The starting design was a 66-residue, three-helix minibinder directed at the hydrogenase assembly chaperone HypC/HupF from Thermoproteaceae. All structures and binding effects described here were computed, not measured.

Target sequence: MCWAVPAVVLEIDERNSLAYVDIGDGVPRPVVIGISNERINKGDLVMVHAGVIITKLDMDAINQFIEEKKELARELAIMAGDDPEIAVRQVEEEFRRIFETMRKAKEGSKEVVREIW

Starting binder sequence: SSLAEAILFLAFQLYLKNRKAYRAFLRIARRIIKRARDDDDDDGRERVLLRIYLIAMYLYFNDDDD

Computed backbone of the complex, before any changes:
């Protein structure tokens, strides 16, 4: 049994139907592009299951999910006797790291003449 | 806290796998939490969390509508 893992697209090899993604550990991993109904680009947030990209995540939908997850985390923490504000912050930090990785991947795809270092 | 973390993990998995099932889960979980708050039983809180977890597991592994 394999769980789906969110990952950020770092590079694309369309000729071979491959992408290289970061699942949160900073290590580029090759995966098969398993979807054909949408184009995959650097910096996209995708879901990987068993080494295959099975969906592309829409940013408006993921932002709505993040707010819903924060609310649920708060409520579950209250039920569990945990600090609800810490629970909310953990959700915020989880997605902050993902968004930072997405931003960095998009910067790597642009030609920038200012500073490269 | 570990049960709450497991529920949150499964909620994200469900969202990614089947948006309709995720929406149903969220609606059901919120209703269960509201009723538990109204009934207030300190010993029952762990049981409530377990029920929510099992519902998430059920919805995840029954991922088609049939």
């Amino acid at each position: 049994m394999c769980w789906a893992v969110p990952a950020v697209v770092l590079e694309i090899d369309e000729r071979n139907s491959l992408a290289y993604v970061d699942i949160g550990d900073g290590v580029p991993r090759p995966v098969v592009i398993g979807i054909s109904n949408e184009r995959i680009n650097k910096g996209d947030l995708v879901m990987v299951h068993a080494g295959v990209i099975i969906t592309k995540l829409d940013m408006d939908a993921i932002n709505q999910f993040i707010e819903e997850k924060k609310e649920l985390a708060r409520e579950l923490a209250i039920m569990a006797g945990d600090d609800p504000e810490i629970a909310v912050r953990q959700v915020e930090e989880e997605f902050r790291r993902i968004f930072e990785t997405m931003r960095k991947a998009k910067e790597g795809s642009k030609e920038v003449v200012r500073e490269i270092w | 806290s570990s049960l709450a973390e497991a529920i949150l993990f499964l909620a994200f998995q469900l969202y990614l796998k089947n948006r309709k099932a995720y929406r149903a889960f969220l609606r059901i979980a919120r209703r269960i939490i509201k009723r538990a708050r109204d009934d207030d039983d300190d010993d029952g809180r762990e049981r409530v969390l377990l029920r929510i977890y099992l519902i998430a597991m059920y919805l995840y592994f029954n991922d088609d509508d049939d």

The binder's first helix lay against a helical stretch of the target, from Ala61 to Leu76, and reached Trp3 in the target's N-terminal loop. Its second helix met the target's Glu68 and Met79, while its third touched Met1, Trp3, Met79 and Ala80. Each mutant was made from, and compared with, the best design so far, called the reference.

## Mutant 1: position 10

Asparagine in place of the binder's Leu10 was predicted to impair binding severely. Leucine had packed from the first helix against the target's Trp3, and the mutant found no reliable pose. A small polar amide was probably a poor partner for the indole ring.

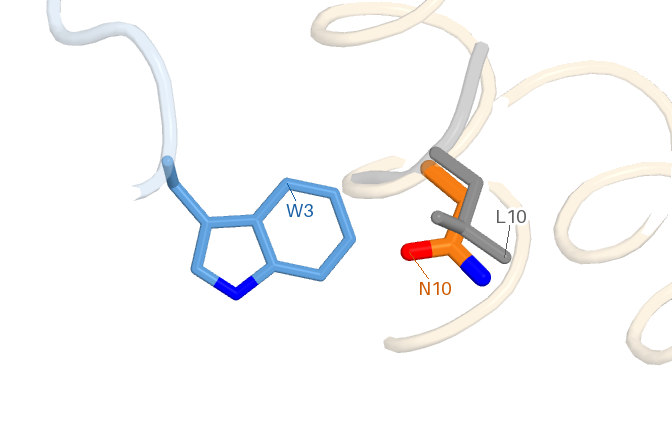
Asparagine in place of Leu10 near Trp3, with the old side chain gray, the new one orange and the target blue. Throughout, dashed lines are the polar contacts of just the one model drawn; the text follows the consensus of the predictions, so the two can differ.

## Mutant 2: position 8

With serine in place of the binder's Leu8, the modelled interface deteriorated sharply. Leucine had nestled among the target's Lys69, Leu72, Ala73 and Leu76. The mutant could not be placed confidently, perhaps because serine left this largely nonpolar pocket unfilled.

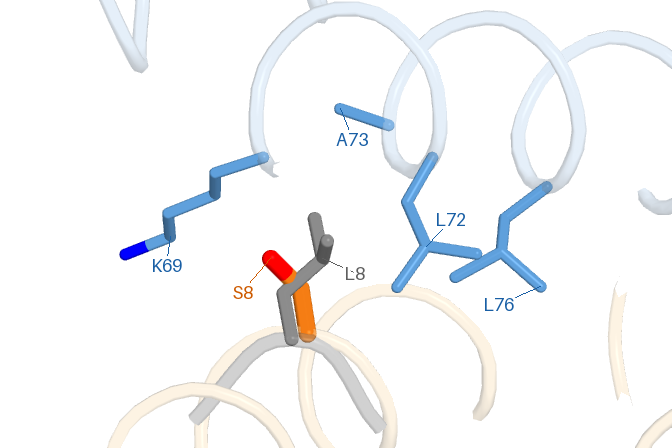
Serine in place of Leu8, with the target's Lys69, Leu72, Ala73 and Leu76.

## Mutant 3: position 49

Glutamate in place of Leu49, in the binder's third helix, impaired predicted binding. It kept leucine's contact with the target's Met79 but lost Ala80. A charge on this nonpolar patch likely cost more than was gained elsewhere, including a salt bridge from binder Arg30 to target Glu75.

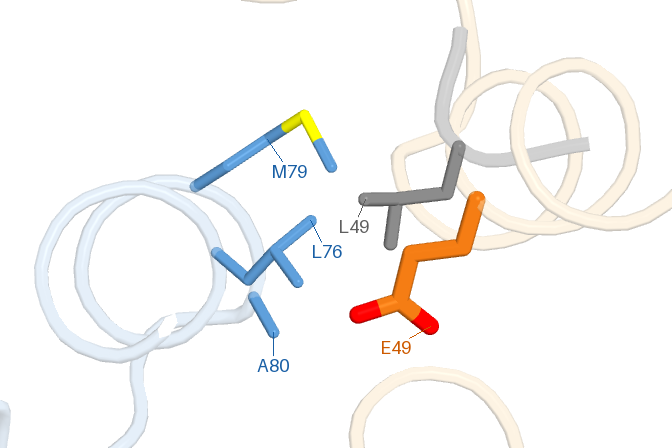
Glutamate in place of Leu49, with the target's Leu76, Met79 and Ala80.

## Mutant 4: positions 4 and 61

The modelled interface deteriorated with isoleucine in place of the binder's Ala4 and valine in place of its Phe61. Isoleucine touched the target's Leu76, as alanine had, but valine lost the ring's contact with the target's Met1. Binder Leu49 also left target Ala80. Either change could have been responsible.

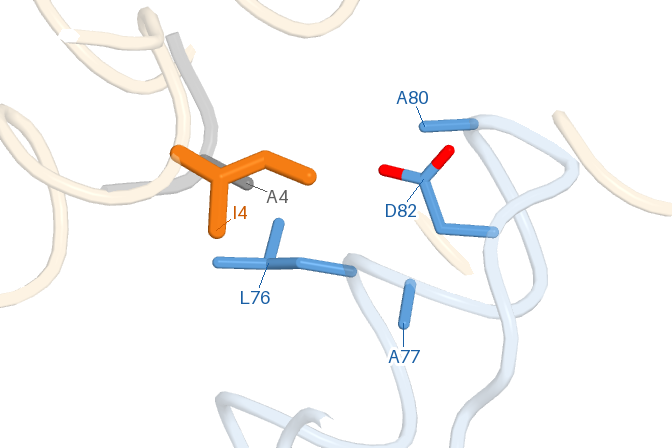
Isoleucine in place of Ala4, with the target's Leu76, Ala77, Ala80 and Asp82.

## Mutant 5: positions 6 and 38

Leucine in place of the binder's Ala6, with glutamate in place of its Asp38, improved predicted binding, and this mutant became the reference. These positions, in the first and second helices, had no lasting contact with the target before or after, so contacts did not explain the gain.

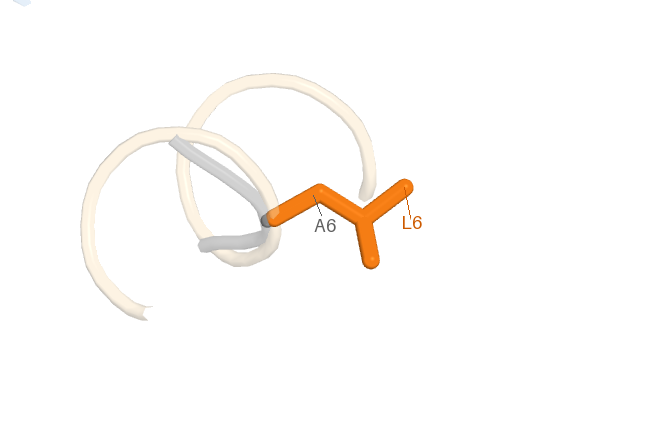
Leucine in place of Ala6, with no target residue close enough to draw.

## Mutant 6: position 8

Isoleucine in place of the binder's Leu8 greatly impaired predicted binding. No dependable pose replaced leucine's fit between the target's Lys69 and Leu76. Isoleucine is equally large and hydrophobic but branches nearer the backbone, suggesting that the pocket selected for shape.

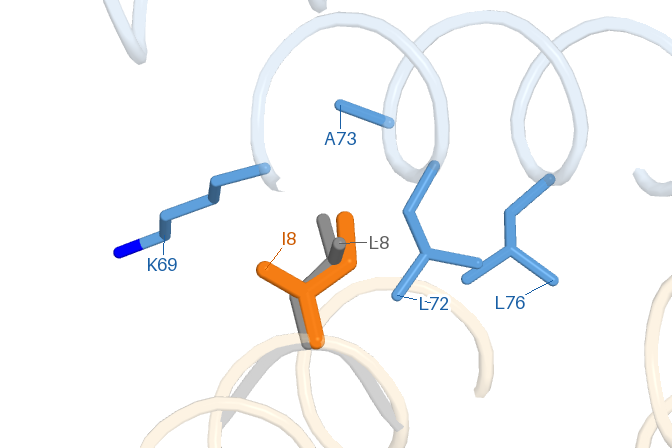
Isoleucine in place of Leu8, with the target's Lys69, Leu72, Ala73 and Leu76.

## Mutant 7: position 33

Histidine in place of Ile33, in the binder's second helix, made the modelled interface deteriorate markedly. Packing shifted from the target's Glu75 and Met79 to Ile78 and Met79, and binder Ala36 lost its own contact with Met79. The polar ring may have suited this surface less than an aliphatic chain did.

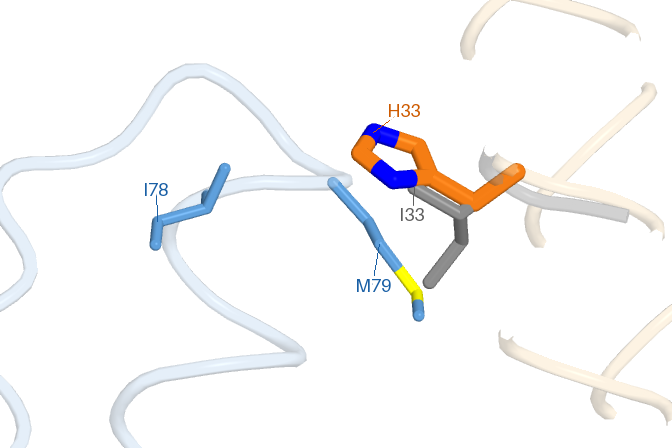
Histidine in place of Ile33 near the target's Ile78 and Met79, with the old binder laid onto the new pose.

## Mutant 8: positions 15 and 48

Valine in place of the binder's Tyr15 and methionine in place of its Val48 were together predicted to impair binding heavily, leaving no trustworthy pose. Tyrosine had rested on the target's Phe65 and hydrogen-bonded to its Ala61 backbone, whereas Val48 had only grazed target Met79. Losing the ring was a plausible but unproven cause.

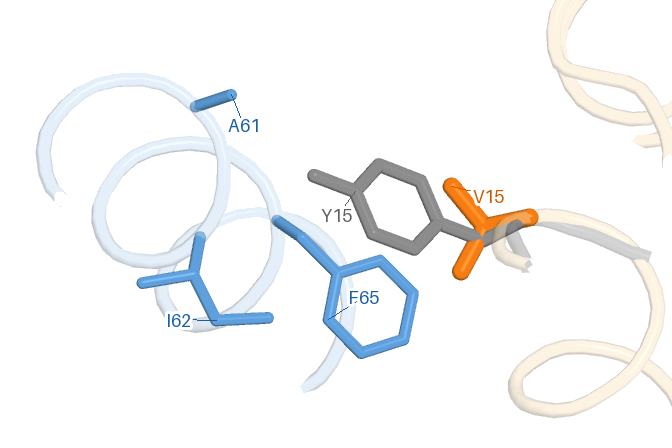
Valine in place of Tyr15 near the target's Ala61, Ile62 and Phe65, with the mutant laid onto the earlier design's pose.

## Mutant 9: position 8

The modelled interface deteriorated steeply with methionine in place of the binder's Leu8. Methionine touched the same target residues, Lys69, Leu72, Ala73 and Leu76, so the contacts did not account for the loss. As with serine and isoleucine, the fault may have been a departure from leucine's shape.

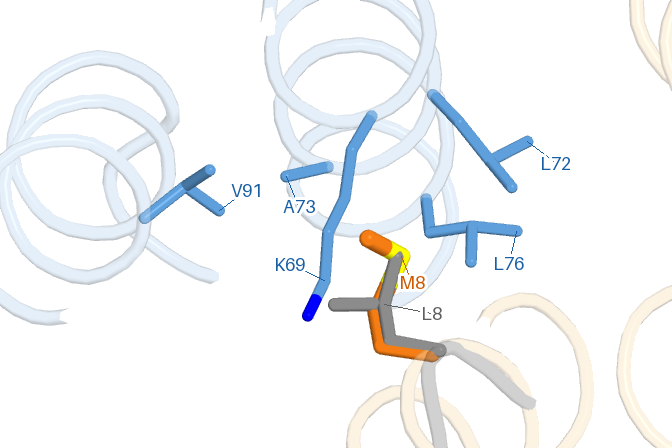
Methionine in place of Leu8, with the target's Lys69, Leu72, Ala73, Leu76 and Val91.

## Mutant 10: position 9

Tyrosine in place of Phe9, in the binder's first helix, was predicted to impair binding. Both rings lay against the target's Trp3, leaving no obvious explanation. The added hydroxyl may have given up water without finding a partner.

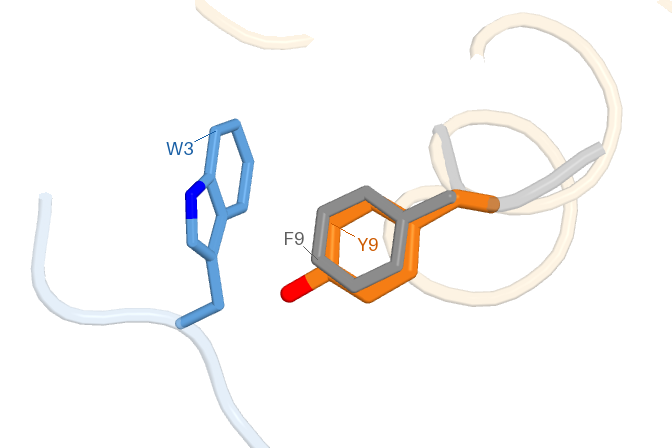
Tyrosine in place of Phe9 beside the target's Trp3.

## Mutant 11: position 15

With phenylalanine in place of the binder's Tyr15, the modelled interface improved, and the change joined the reference. The hydrogen bond to the target's Ala61 backbone disappeared, but the ring kept Phe65 and now packed against Ala61 and Ile62. Nonpolar packing apparently served this site better than the hydroxyl had.

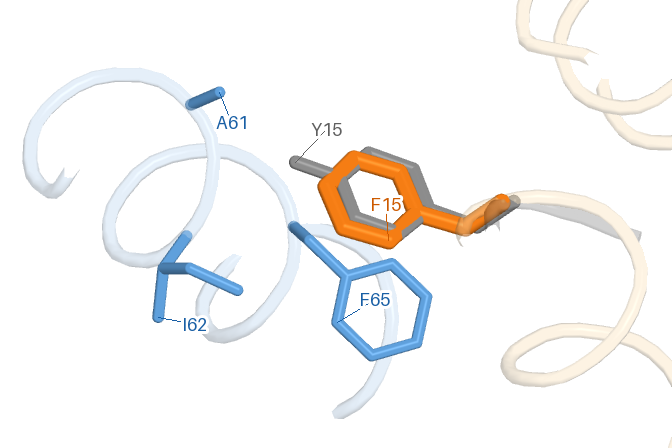
Phenylalanine in place of Tyr15, with the target's Ala61, Ile62 and Phe65.

## Mutant 12: position 26

Methionine in place of Leu26, in the binder's second helix, left predicted binding essentially unchanged and was not kept. Contact moved from the target's Glu68 to Leu72, and binder Arg30 gained a salt bridge to target Glu71. The site seemed to accept either nonpolar chain.

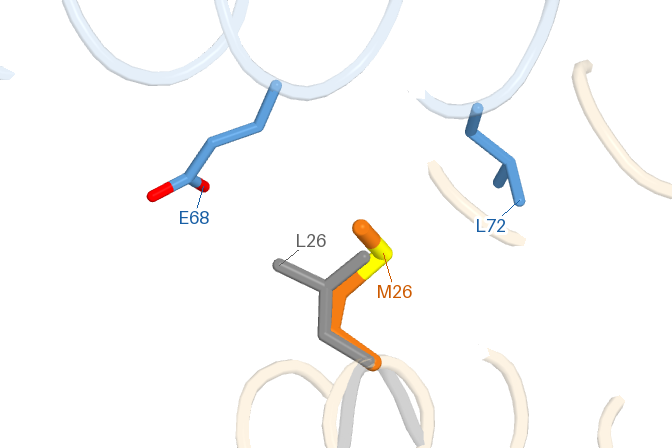
Methionine in place of Leu26, with the target's Glu68 and Leu72.

## Mutant 13: positions 1 and 22

Predicted binding was impaired by arginine in place of the binder's Ser1 together with phenylalanine in place of its Tyr22. The backbone hydrogen bond from position 1 to target Asp82 vanished. Phenylalanine stayed on target Phe65 but could not supply tyrosine's hydrogen bond to Glu68, whose salt bridge passed from binder Arg23 to Arg30. Either lost hydrogen bond might have mattered.

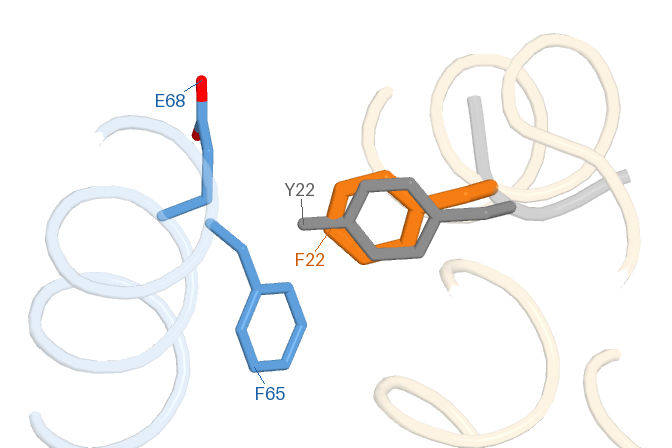
Phenylalanine in place of Tyr22, with the target's Phe65 and Glu68.

## Mutant 14: position 33

Leucine in place of the binder's Ile33 made no appreciable difference to the modelled interface, and the reference stood. Isoleucine had touched the target's Glu75, while leucine reached Leu76 and Met79. Given the histidine result, aliphatic character seemed more important here than branching.

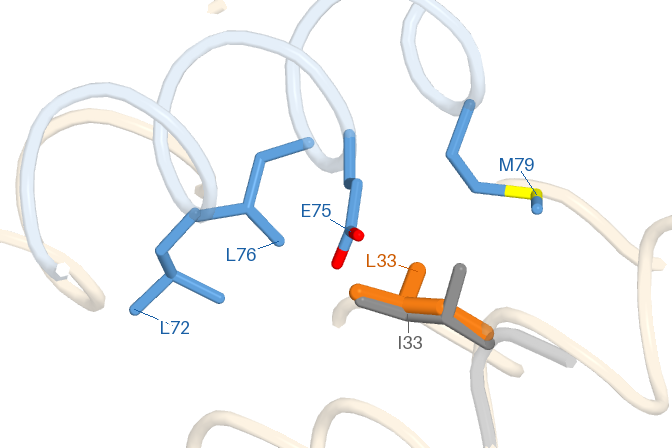
Leucine in place of Ile33, with the target's Leu72, Glu75, Leu76 and Met79.

## Mutant 15: positions 12 and 15

With leucine in place of the binder's Phe12 and lysine in place of its Phe15, the modelled interface deteriorated drastically and the pose became uncertain. Both rings had packed on the target's Phe65, with Phe12 also reaching Pro6, and Phe15 reaching Ala61 and Ile62. Reduced bulk, a charge on a nonpolar surface, or both could have been to blame.

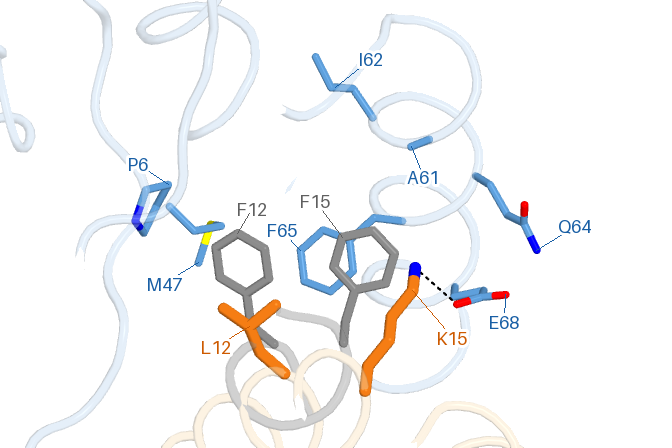
Leucine in place of Phe12 and lysine in place of Phe15, with target residues including Pro6, Ala61, Ile62 and Phe65.

## Mutant 16: position 4

Glutamine in place of the binder's Ala4 impaired predicted binding. Alanine had only brushed the target's Leu76, whereas glutamine packed on Leu76 and Ala80 and hydrogen-bonded to Asp82. However, binder Ser1 lost Asp82 and binder Leu49 lost Ala80. The larger side chain seemed to displace its neighbors, as isoleucine may also have done.

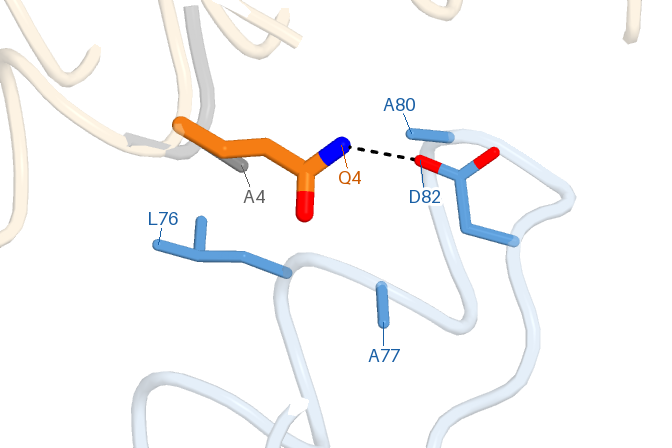
Glutamine in place of Ala4, with the target's Leu76, Ala77, Ala80 and Asp82.

## Mutant 17: position 63

Asparagine in place of Asp63, in the binder's C-terminal tail, improved the modelled interface and was carried forward. Neither residue held a contact with the target. Removing a charge from the acidic tail may have helped indirectly.

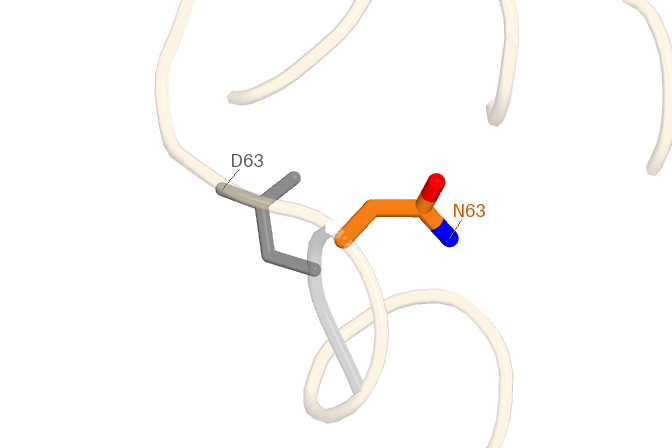
Asparagine in place of Asp63, with no target residue close enough to draw.

## Mutant 18: position 38

Aspartate in place of the binder's Glu38 left predicted binding about level, so glutamate stayed. Neither engaged the target steadily. This reversal suggested that Leu6 had supplied the gain in mutant 5.

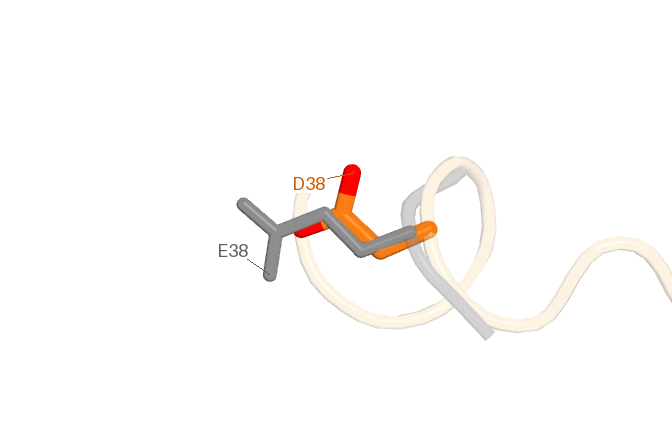
Aspartate in place of Glu38, with no target residue close enough to draw.

## The final design and the target's preferences

The best design was mutant 17, carrying Leu6, Glu38, Phe15 and Asn63. Its pose was confidently modelled, and its predicted binding was far better than that of the starting design.

Final binder sequence: SSLAELILFLAFQLFLKNRKAYRAFLRIARRIIKRAREDDDDDGRERVLLRIYLIAMYLYFNNDDD

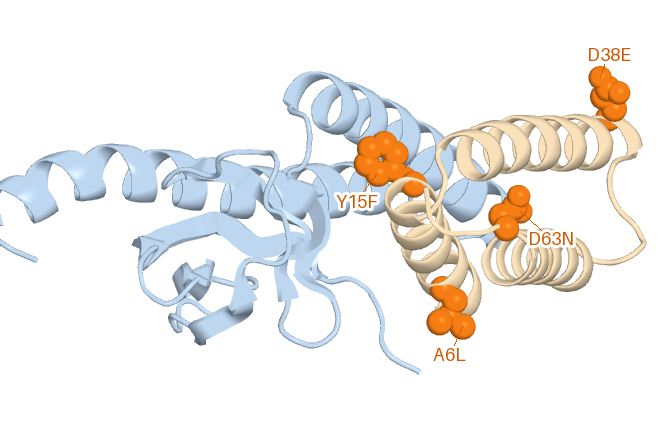
The final complex, with the target pale blue, the binder pale orange and the side chains that differ from the start as orange spheres.

The predictions favored a well-fitted nonpolar face on the binder's first helix. Position 8 needed leucine, above every alternative tried, for the target pocket formed by Lys69, Leu72, Ala73 and Leu76. Binder Phe9 and Leu10 suited the target's Trp3. Phenylalanine was preferred at binder position 15, beside Phe12 on the target's Phe65, although position 12 was never tested alone.

Around the target's Met79, the predictions favored aliphatic binder residues: isoleucine or leucine at 33 and leucine at 49. Position 26 accepted leucine or methionine, and position 4 did best with a small alanine. Binder Tyr22 and Arg23 provided polar partners for target Glu68, though their separate value was not established. Away from the interface, Leu6 and Asn63 appeared helpful.

The changes to avoid were polar or charged groups on the nonpolar patches, a different shape at position 8, and added bulk that displaced existing contacts. A new hydrogen bond or salt bridge was no assurance of better predicted binding.